# Changing a minibinder against DinB

Our target is the damage-inducible protein DinB from Bacteroidota.

Target sequence: MKDQGFFIDYHVWANKKVLQQLQDLTAEDWNKQLGGSFPTMKALYQHIIEAEYRWLQRWKGVPFAEIPAEMVVDGYASLQTLWLPLMDEQISIAKKRLAADPEEPLHFITGKGLHVTQPFWQTLYQVVNHGTYHRGQVTNMLRMLEKQAVGTDIFLFFRENS

Starting minibinder sequence: MLTREELKRLVRRVIFAFVKEVKAKNGTDFYTTQELFEALKNHPEILEYFGGSDEKLKAWIMSDDDE

Predicted complex (target, then binder):
Amino acid sequence: MKDQGFFIDYHVWANKKVLQQLQDLTAEDWNKQLGGSFPTMKALYQHIIEAEYRWLQRWKGVPFAEIPAEMVVDGYASLQTLWLPLMDEQISIAKKRLAADPEEPLHFITGKGLHVTQPFWQTLYQVVNHGTYHRGQVTNMLRMLEKQAVGTDIFLFFRENS
Amino acid sequence: MLTREELKRLVRRVIFAFVKEVKAKNGTDFYTTQELFEALKNHPEILEYFGGSDEKLKAWIMSDDDE
Repeated sequence: MKDQGFFIDYHVWANKKVLQQLQDLTAEDWNKQLGGSFPTMKALYQHIIEAEYRWLQRWKGVPFAEIPAEMVVDGYASLQTLWLPLMDEQISIAKKRLAADPEEPLHFITGKGLHVTQPFWQTLYQVVNHGTYHRGQVTNMLRMLEKQAVGTDIFLFFRENS
Repeated sequence: MLTREELKRLVRRVIFAFVKEVKAKNGTDFYTTQELFEALKNHPEILEYFGGSDEKLKAWIMSDDDE
């Protein structure tokens, strides 16, 4: 039976595809007030990268990490510089944990201070699901900025990598 | 008055400091929900966001789903 390592591969593939769509956004585009829970593309990606960082730290045994002061999204170049190394670590650590024991309990502290324990595989699913949710918001913002968006449905990943 | 995002950032900062204090004092990061609630209440701008309502702050903490 195929292990779930392809799931983190999908997550990174999908995020990289959308990241490529951001290359031509101007500083004005990144800062435009578009409404919603995250009013700008910059604010949305700041949230995304911080969530990615915190989950990675939890997987590394740090239950409640402080966000580094230099982790600030100013546009495409800063986002790429900050995020690509995190993606490499995500793949490496997720596959290592899956190979060791997908059911291993992971202890962490939520953003509101609650202690939680869940099997590692459920936290992997959460990371991928959270990424999918916010890519939907990014796609909507791209259309509001009159840019084209790219499809990242998981079956496209399987077809491209089959 | 804090925005929603300013609140979330302040809360995370307070929790980070609180967890460090708990570890330093007790050797573990375990604490009760009541201890967490009291730590947050020591920052009046947090409680002010909820109109001074202990009940609203506690409900927000326990909701646990704010992305």

Every structure and binding effect here is a computed prediction, and none is a measurement.

## I to F at position 15, Y to F at position 31

We begin by changing the binder's I to F at position 15 and Y to F at position 31. The prediction flags a possible large loss of affinity against the starting design, our first reference.

In the reference, I15 on the binder's first helix rests against the target's F64, K112 and G113. The binder's loop residue Y31 touches target G113 and H115 and hydrogen-bonds to the G113 backbone. The mutant cannot be placed reliably on the target. Extra bulk at 15 or the missing hydroxyl at 31 could be responsible, and we keep neither change.

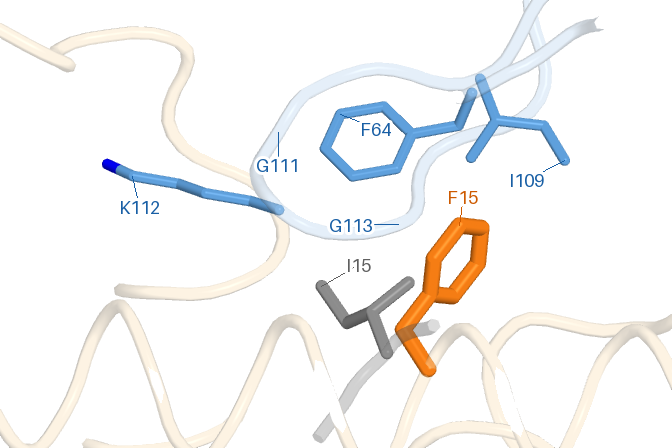
I to F at position 15, with the old side chain gray, the new one orange, and target residues including F64, K112 and G113 blue. Only one of the repeated predictions is pictured each time, with dashes for its possible hydrogen bonds; only those that persist from model to model count as bonds in the text.

## W to F at position 60

With W to F at position 60, binding is predicted to worsen.

Both residues, on the binder's fourth helix, lie against target K112 and hydrogen-bond to it through their backbone. The mutant even adds contacts elsewhere, with target F38 and G111, so the contacts do not explain the loss. W60 stays.

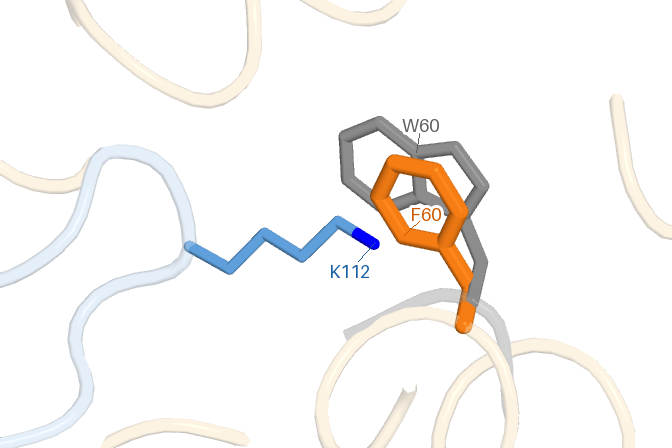
W to F at position 60, beside target K112.

## I to V at position 15, E to D at position 67

Now take I to V at position 15 with E to D at position 67. No effect on affinity is expected.

Valine, one carbon smaller, keeps the same target neighbours. At the binder's tail, E67 hydrogen-bonds to target H134 and, through its backbone, to H47, whereas D67 forms a salt bridge with target R58. Binder R12 also loses touch with target F64. The reference stands.

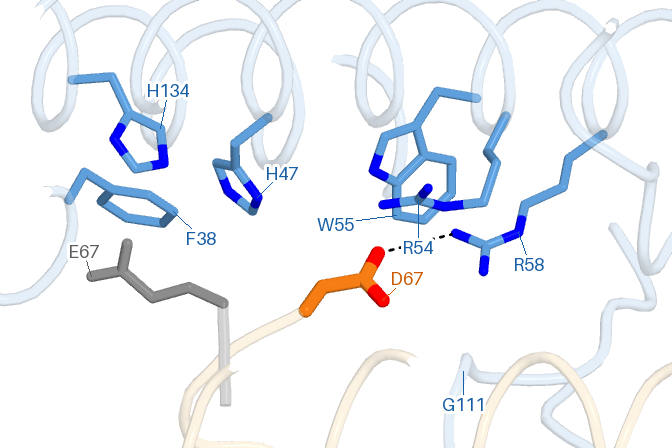
E to D at position 67, with target residues including H47, R58 and H134.

## D to Y at position 29, E to R at position 67

For D to Y at position 29 with E to R at position 67, the prediction flags a possible affinity loss.

In the binder's loop, Y29 keeps the backbone hydrogen bond to target H115, but its packing shifts from H115 to P63 and I109. R67 gives up the tail's hydrogen bonds and finds no lasting partner. Meanwhile, binder R9 loses its salt bridge to target E50, and binder R12 leaves target R54 and F64. We drop both changes.

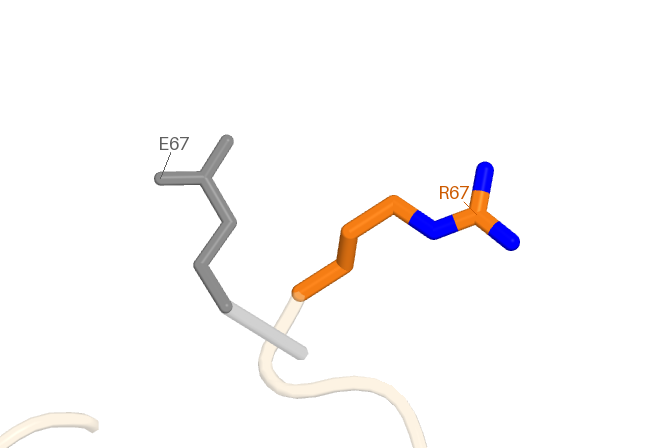
E to R at position 67, with the old binder laid onto the new pose and no target residue near enough to draw.

## Y to N at position 31

Modelled binding with Y to N at position 31 worsens sharply.

No dependable pose emerges for this mutant. Asparagine can form hydrogen bonds, but it is probably too short to reach the target's G113 backbone as tyrosine does, and it has no ring to lay against target H115. We keep Y31.

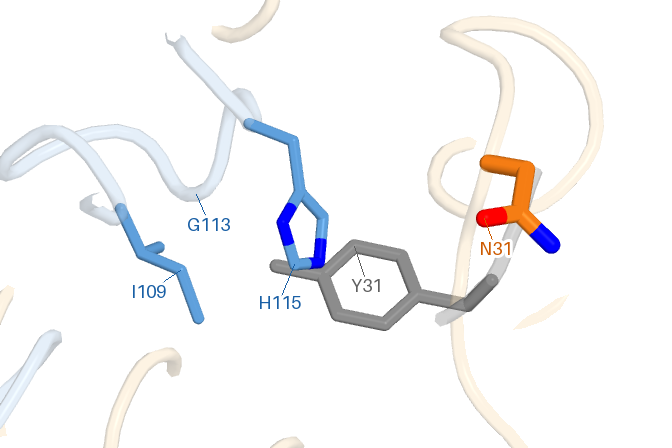
Y to N at position 31, with the mutant laid onto the reference pose beside target I109, G113 and H115.

## D to Y at position 29

The predicted effect on affinity of D to Y at position 29, on its own, is detrimental.

Again the tyrosine packs against target P63 and I109 instead of H115, while keeping its backbone hydrogen bond. And again binder R9 parts from target E50. Perhaps making room for the ring shifts the binder enough to break that salt bridge. The reference is unchanged.

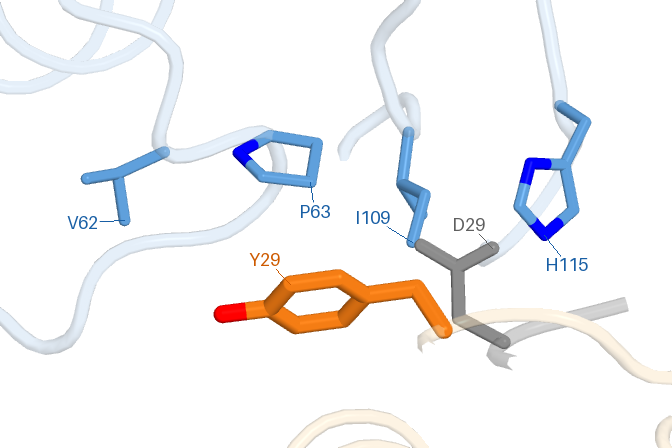
D to Y at position 29, among target V62, P63, I109 and H115.

## F to Y at position 30, E to L at position 67

This mutant combines F to Y at position 30 with E to L at position 67. The calculation points to a possible loss of affinity.

Binder F30 leans on target H115, which Y30 only grazes. L67 trades the tail's hydrogen bonds for packing against target Y133. The binder's R9 loses target E50, and its R12 loses target R54. We cannot divide the blame between the changes, and neither goes forward.

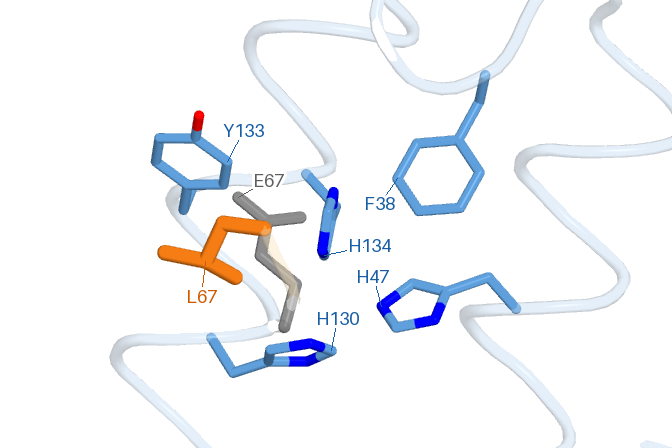
E to L at position 67, with target residues including H47, Y133 and H134.

## R to Y at position 12

With R to Y at position 12, binding is predicted to improve.

R12, on the binder's first helix, lies against target F64 and R54, putting two positive charges close together. Tyrosine keeps both neighbours, reaches target I67 and hydrogen-bonds to the backbone of target A65. Binder F16 also picks up A65, and binder D29 picks up target I109. Relief from repulsion and a closer fit probably both contribute. This mutant becomes the reference.

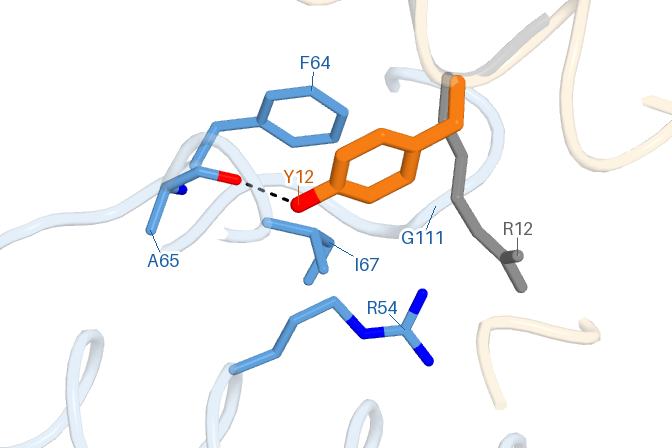
R to Y at position 12, with target R54, F64, A65, I67 and G111.

## D to G at position 29

From D to G at position 29, no effect on affinity is expected.

Glycine gives up the packing against target I109 and H115 but retains the backbone hydrogen bond to H115. That suggests the aspartate side chain contributes little on balance. The reference keeps D29.

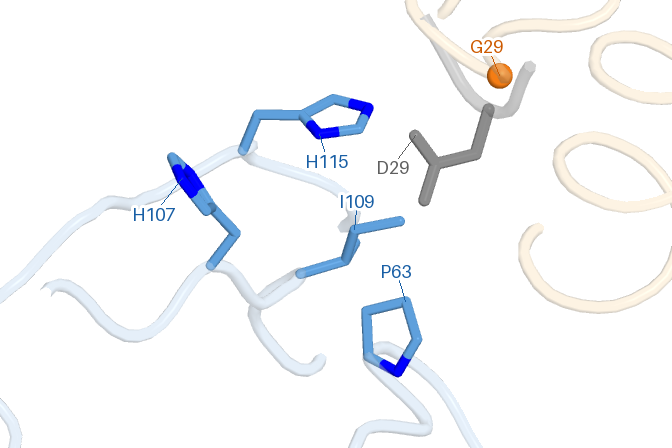
D to G at position 29, near target P63, H107, I109 and H115.

## F to L at position 16, D to I at position 29

Next come F to L at position 16 and D to I at position 29. The prediction flags a possible affinity gain.

On the binder's first helix, L16 still touches target F64 and E66, though no longer A65, and binder K20 gains a salt bridge to E66. I29 keeps the packing and backbone bond at target H115 and exchanges target I109 for P63, whose nonpolar ring plausibly suits isoleucine. Either change could supply the gain, and both enter the reference.

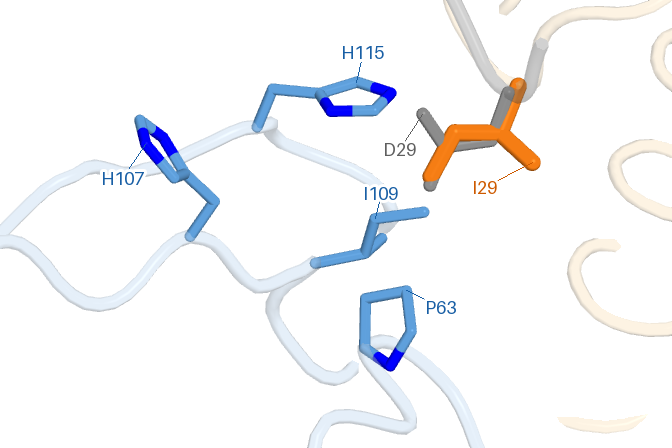
D to I at position 29, near target P63, H107, I109 and H115.

## I to V at position 15, F to H at position 30

With I to V at position 15 and F to H at position 30, computed binding improves.

V15 holds the same place against target F64, K112 and G113, while H30 only brushes target H115, where phenylalanine packs. Binder Y12 gains target G111, and binder I61 loses target L114. These contacts offer no clear explanation, and neither change is tested alone. Both are carried into the new reference.

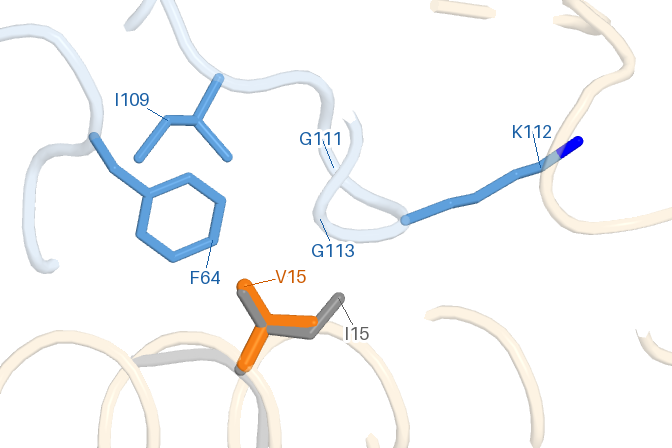
I to V at position 15, with target F64, I109, G111, K112 and G113.

## Y to M at position 31

The expected effect on affinity of Y to M at position 31 is detrimental.

Methionine packs against target G113 and makes a backbone hydrogen bond to target H115, but tyrosine's bond to the G113 backbone is gone. Binder V19 also loses target I109, though other contacts appear elsewhere. Together with the asparagine mutant, this suggests that the site favors a ring carrying a hydroxyl. Y31 stays.

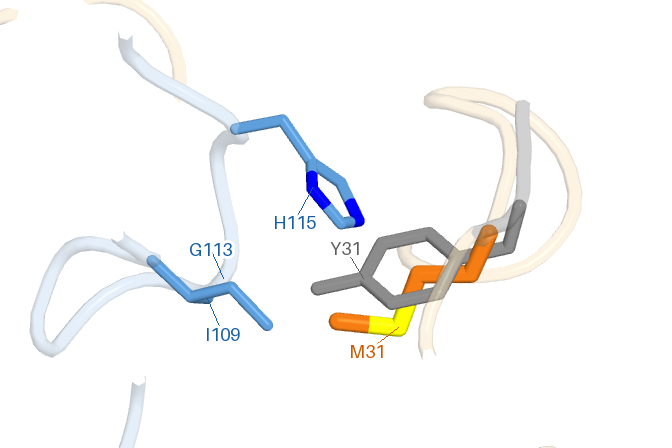
Y to M at position 31, beside target I109, G113 and H115.

## V to L at position 15, I to E at position 61

For V to L at position 15 with I to E at position 61, the prediction flags a possible large affinity loss.

In the reference, V15 nestles against target F64, K112 and G113, while binder I61 hardly reaches K112. The mutant has no trustworthy pose to compare. Leucine branches farther out than valine or isoleucine and may crowd this spot, as phenylalanine might, but the new charge at 61 could also be responsible. We keep neither.

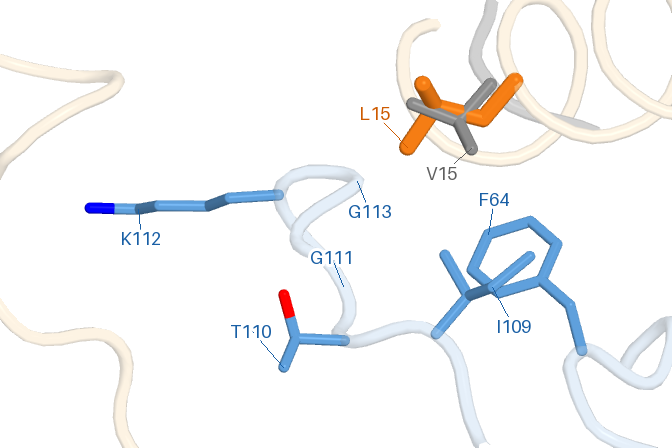
V to L at position 15, with target F64 and the stretch from I109 to G113.

## Y to I at position 12, L to Y at position 16

Predicted binding with Y to I at position 12 and L to Y at position 16 worsens greatly.

I12 retains target F64 and G111 but loses R54, I67 and the hydrogen bond to the A65 backbone. Y16 adds packing against target A65 and a hydrogen bond to target E66, while binder K20 loses its salt bridge to E66. A tyrosine one helical turn along apparently cannot stand in for Y12, and it may carry a cost of its own. The reference stands.

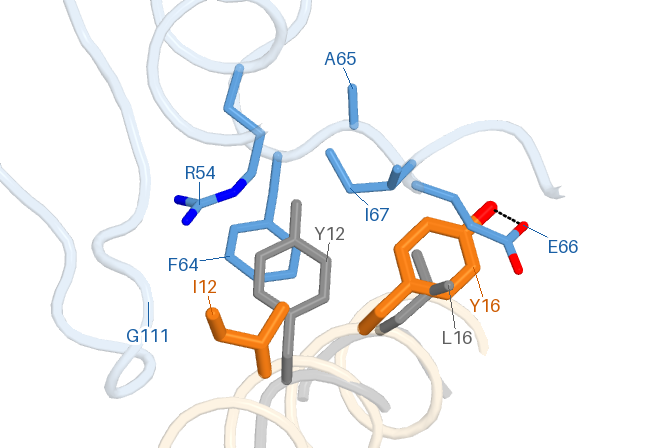
Y to I at position 12 and L to Y at position 16, with target R54, F64, A65, E66, I67 and G111.

## E to D at position 67

For E to D at position 67 alone, no effect on affinity is expected.

In the current reference, binder E67 only skims target Q126 and H130. D67 forms a salt bridge with target R54, but an ion pair on a presumably mobile, water-exposed tail may be worth little. We stay with E67.

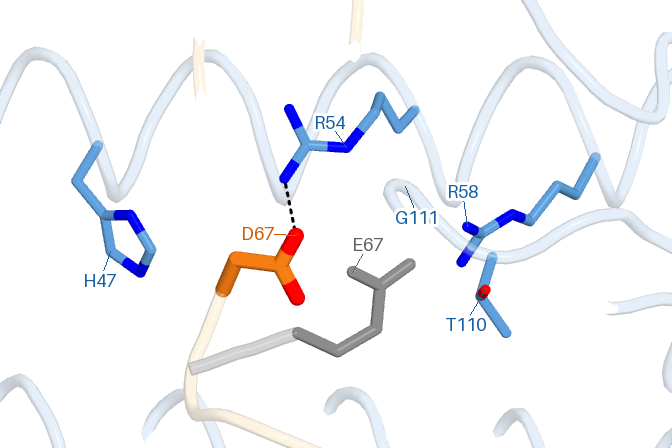
E to D at position 67, with target residues including H47, R54 and R58.

## R to H at position 9, D to E at position 65

With R to H at position 9 and D to E at position 65, the calculation signals a possible affinity loss.

Binder R9 forms a salt bridge with target E50, whereas histidine, shorter and mostly neutral, finds no stable contact. Binder D65 forms a salt bridge with target K112, whereas E65 makes only a backbone hydrogen bond to it. Binder Y12 also slips off target G111. Either missing bridge could matter, and both changes are set aside.

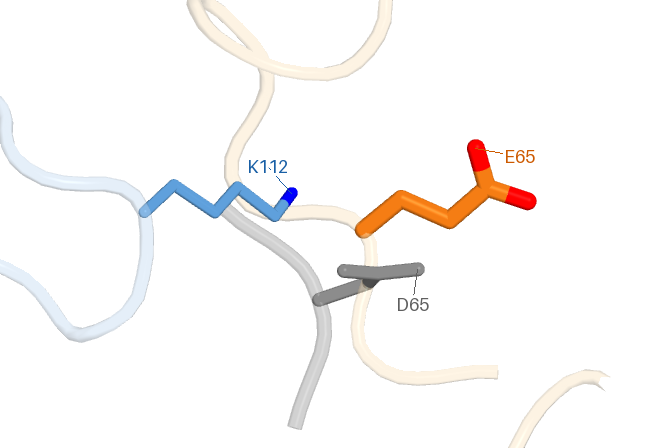
D to E at position 65, beside target K112.

## D to A at position 65, E to Q at position 67

The modelled effect on affinity of D to A at position 65 with E to Q at position 67 is detrimental.

Binder A65 has a backbone hydrogen bond to target K112 in place of the salt bridge, and Q67 loses even the faint contact with target Q126 and H130. Binder I61 regains target L114. The lost bridge is a likely cause, although this mutant removes both negative charges at once. The reference holds.

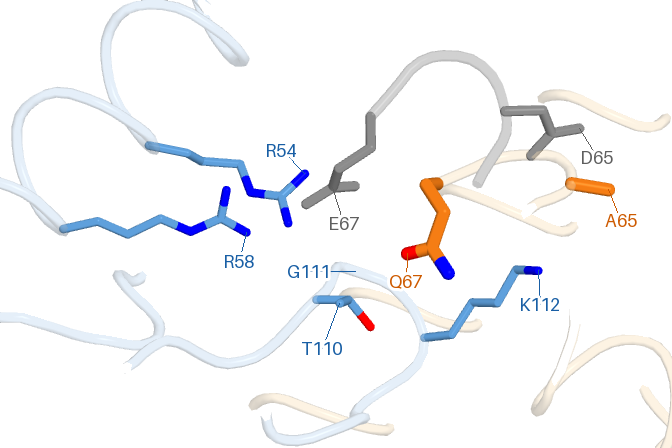
E to Q at position 67 and D to A at position 65, with target residues including R54, R58 and K112.

## The resulting design and what DinB wants

The best design overall carries R to Y at position 12, I to V at position 15, F to L at position 16, D to I at position 29 and F to H at position 30. It is predicted to bind far better than the starting design, and its interface is modelled with confidence.

Final sequence: MLTREELKRLVYRVVLAFVKEVKAKNGTIHYTTQELFEALKNHPEILEYFGGSDEKLKAWIMSDDDE

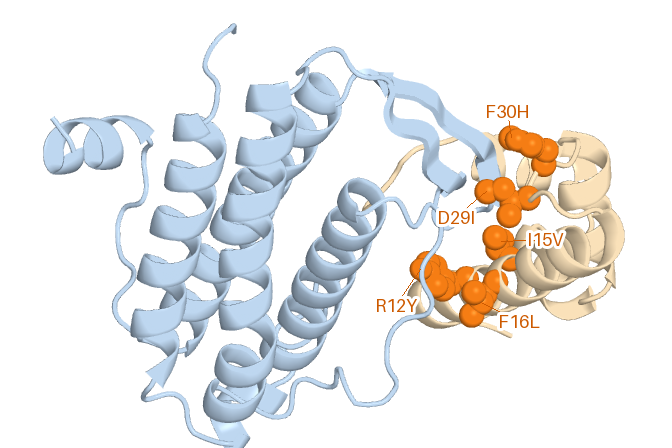
The whole final complex, with the target pale blue, the binder pale orange and the side chains that differ from the start as orange spheres.

So what does this target want? On the binder's first helix, the predictions favor uncharged side chains around target F64. Tyrosine at 12 has the clearest support, packing beside target R54 without a like charge and bonding to the target backbone. Compact valine at 15 and leucine at 16 fit alongside it, though each arrives with another change.

In the binder's loop, the predictions favor tyrosine at 31, against target G113 and H115. Position 29 bonds to H115 through its backbone and accepts aspartate, glycine or isoleucine. On the fourth helix, tryptophan at 60 is preferred to phenylalanine against target K112. Binder V19, L36, M62 and S63 also contact the target, but are never varied.

Around this core, the predictions favor complementary charges: binder R9 with target E50, binder K20 with target E66, and binder D65 with target K112, although no mutant isolates these pairs. Either acidic residue serves at binder position 67.

The predictions argue against arginine at 12, tyrosine at 29 and replacing the binder's Y31. More tentatively, because the evidence comes from paired changes, they also disfavor leucine or phenylalanine at 15, moving the tyrosine from 12 to 16, and giving up the binder's salt bridges at 9 and 65.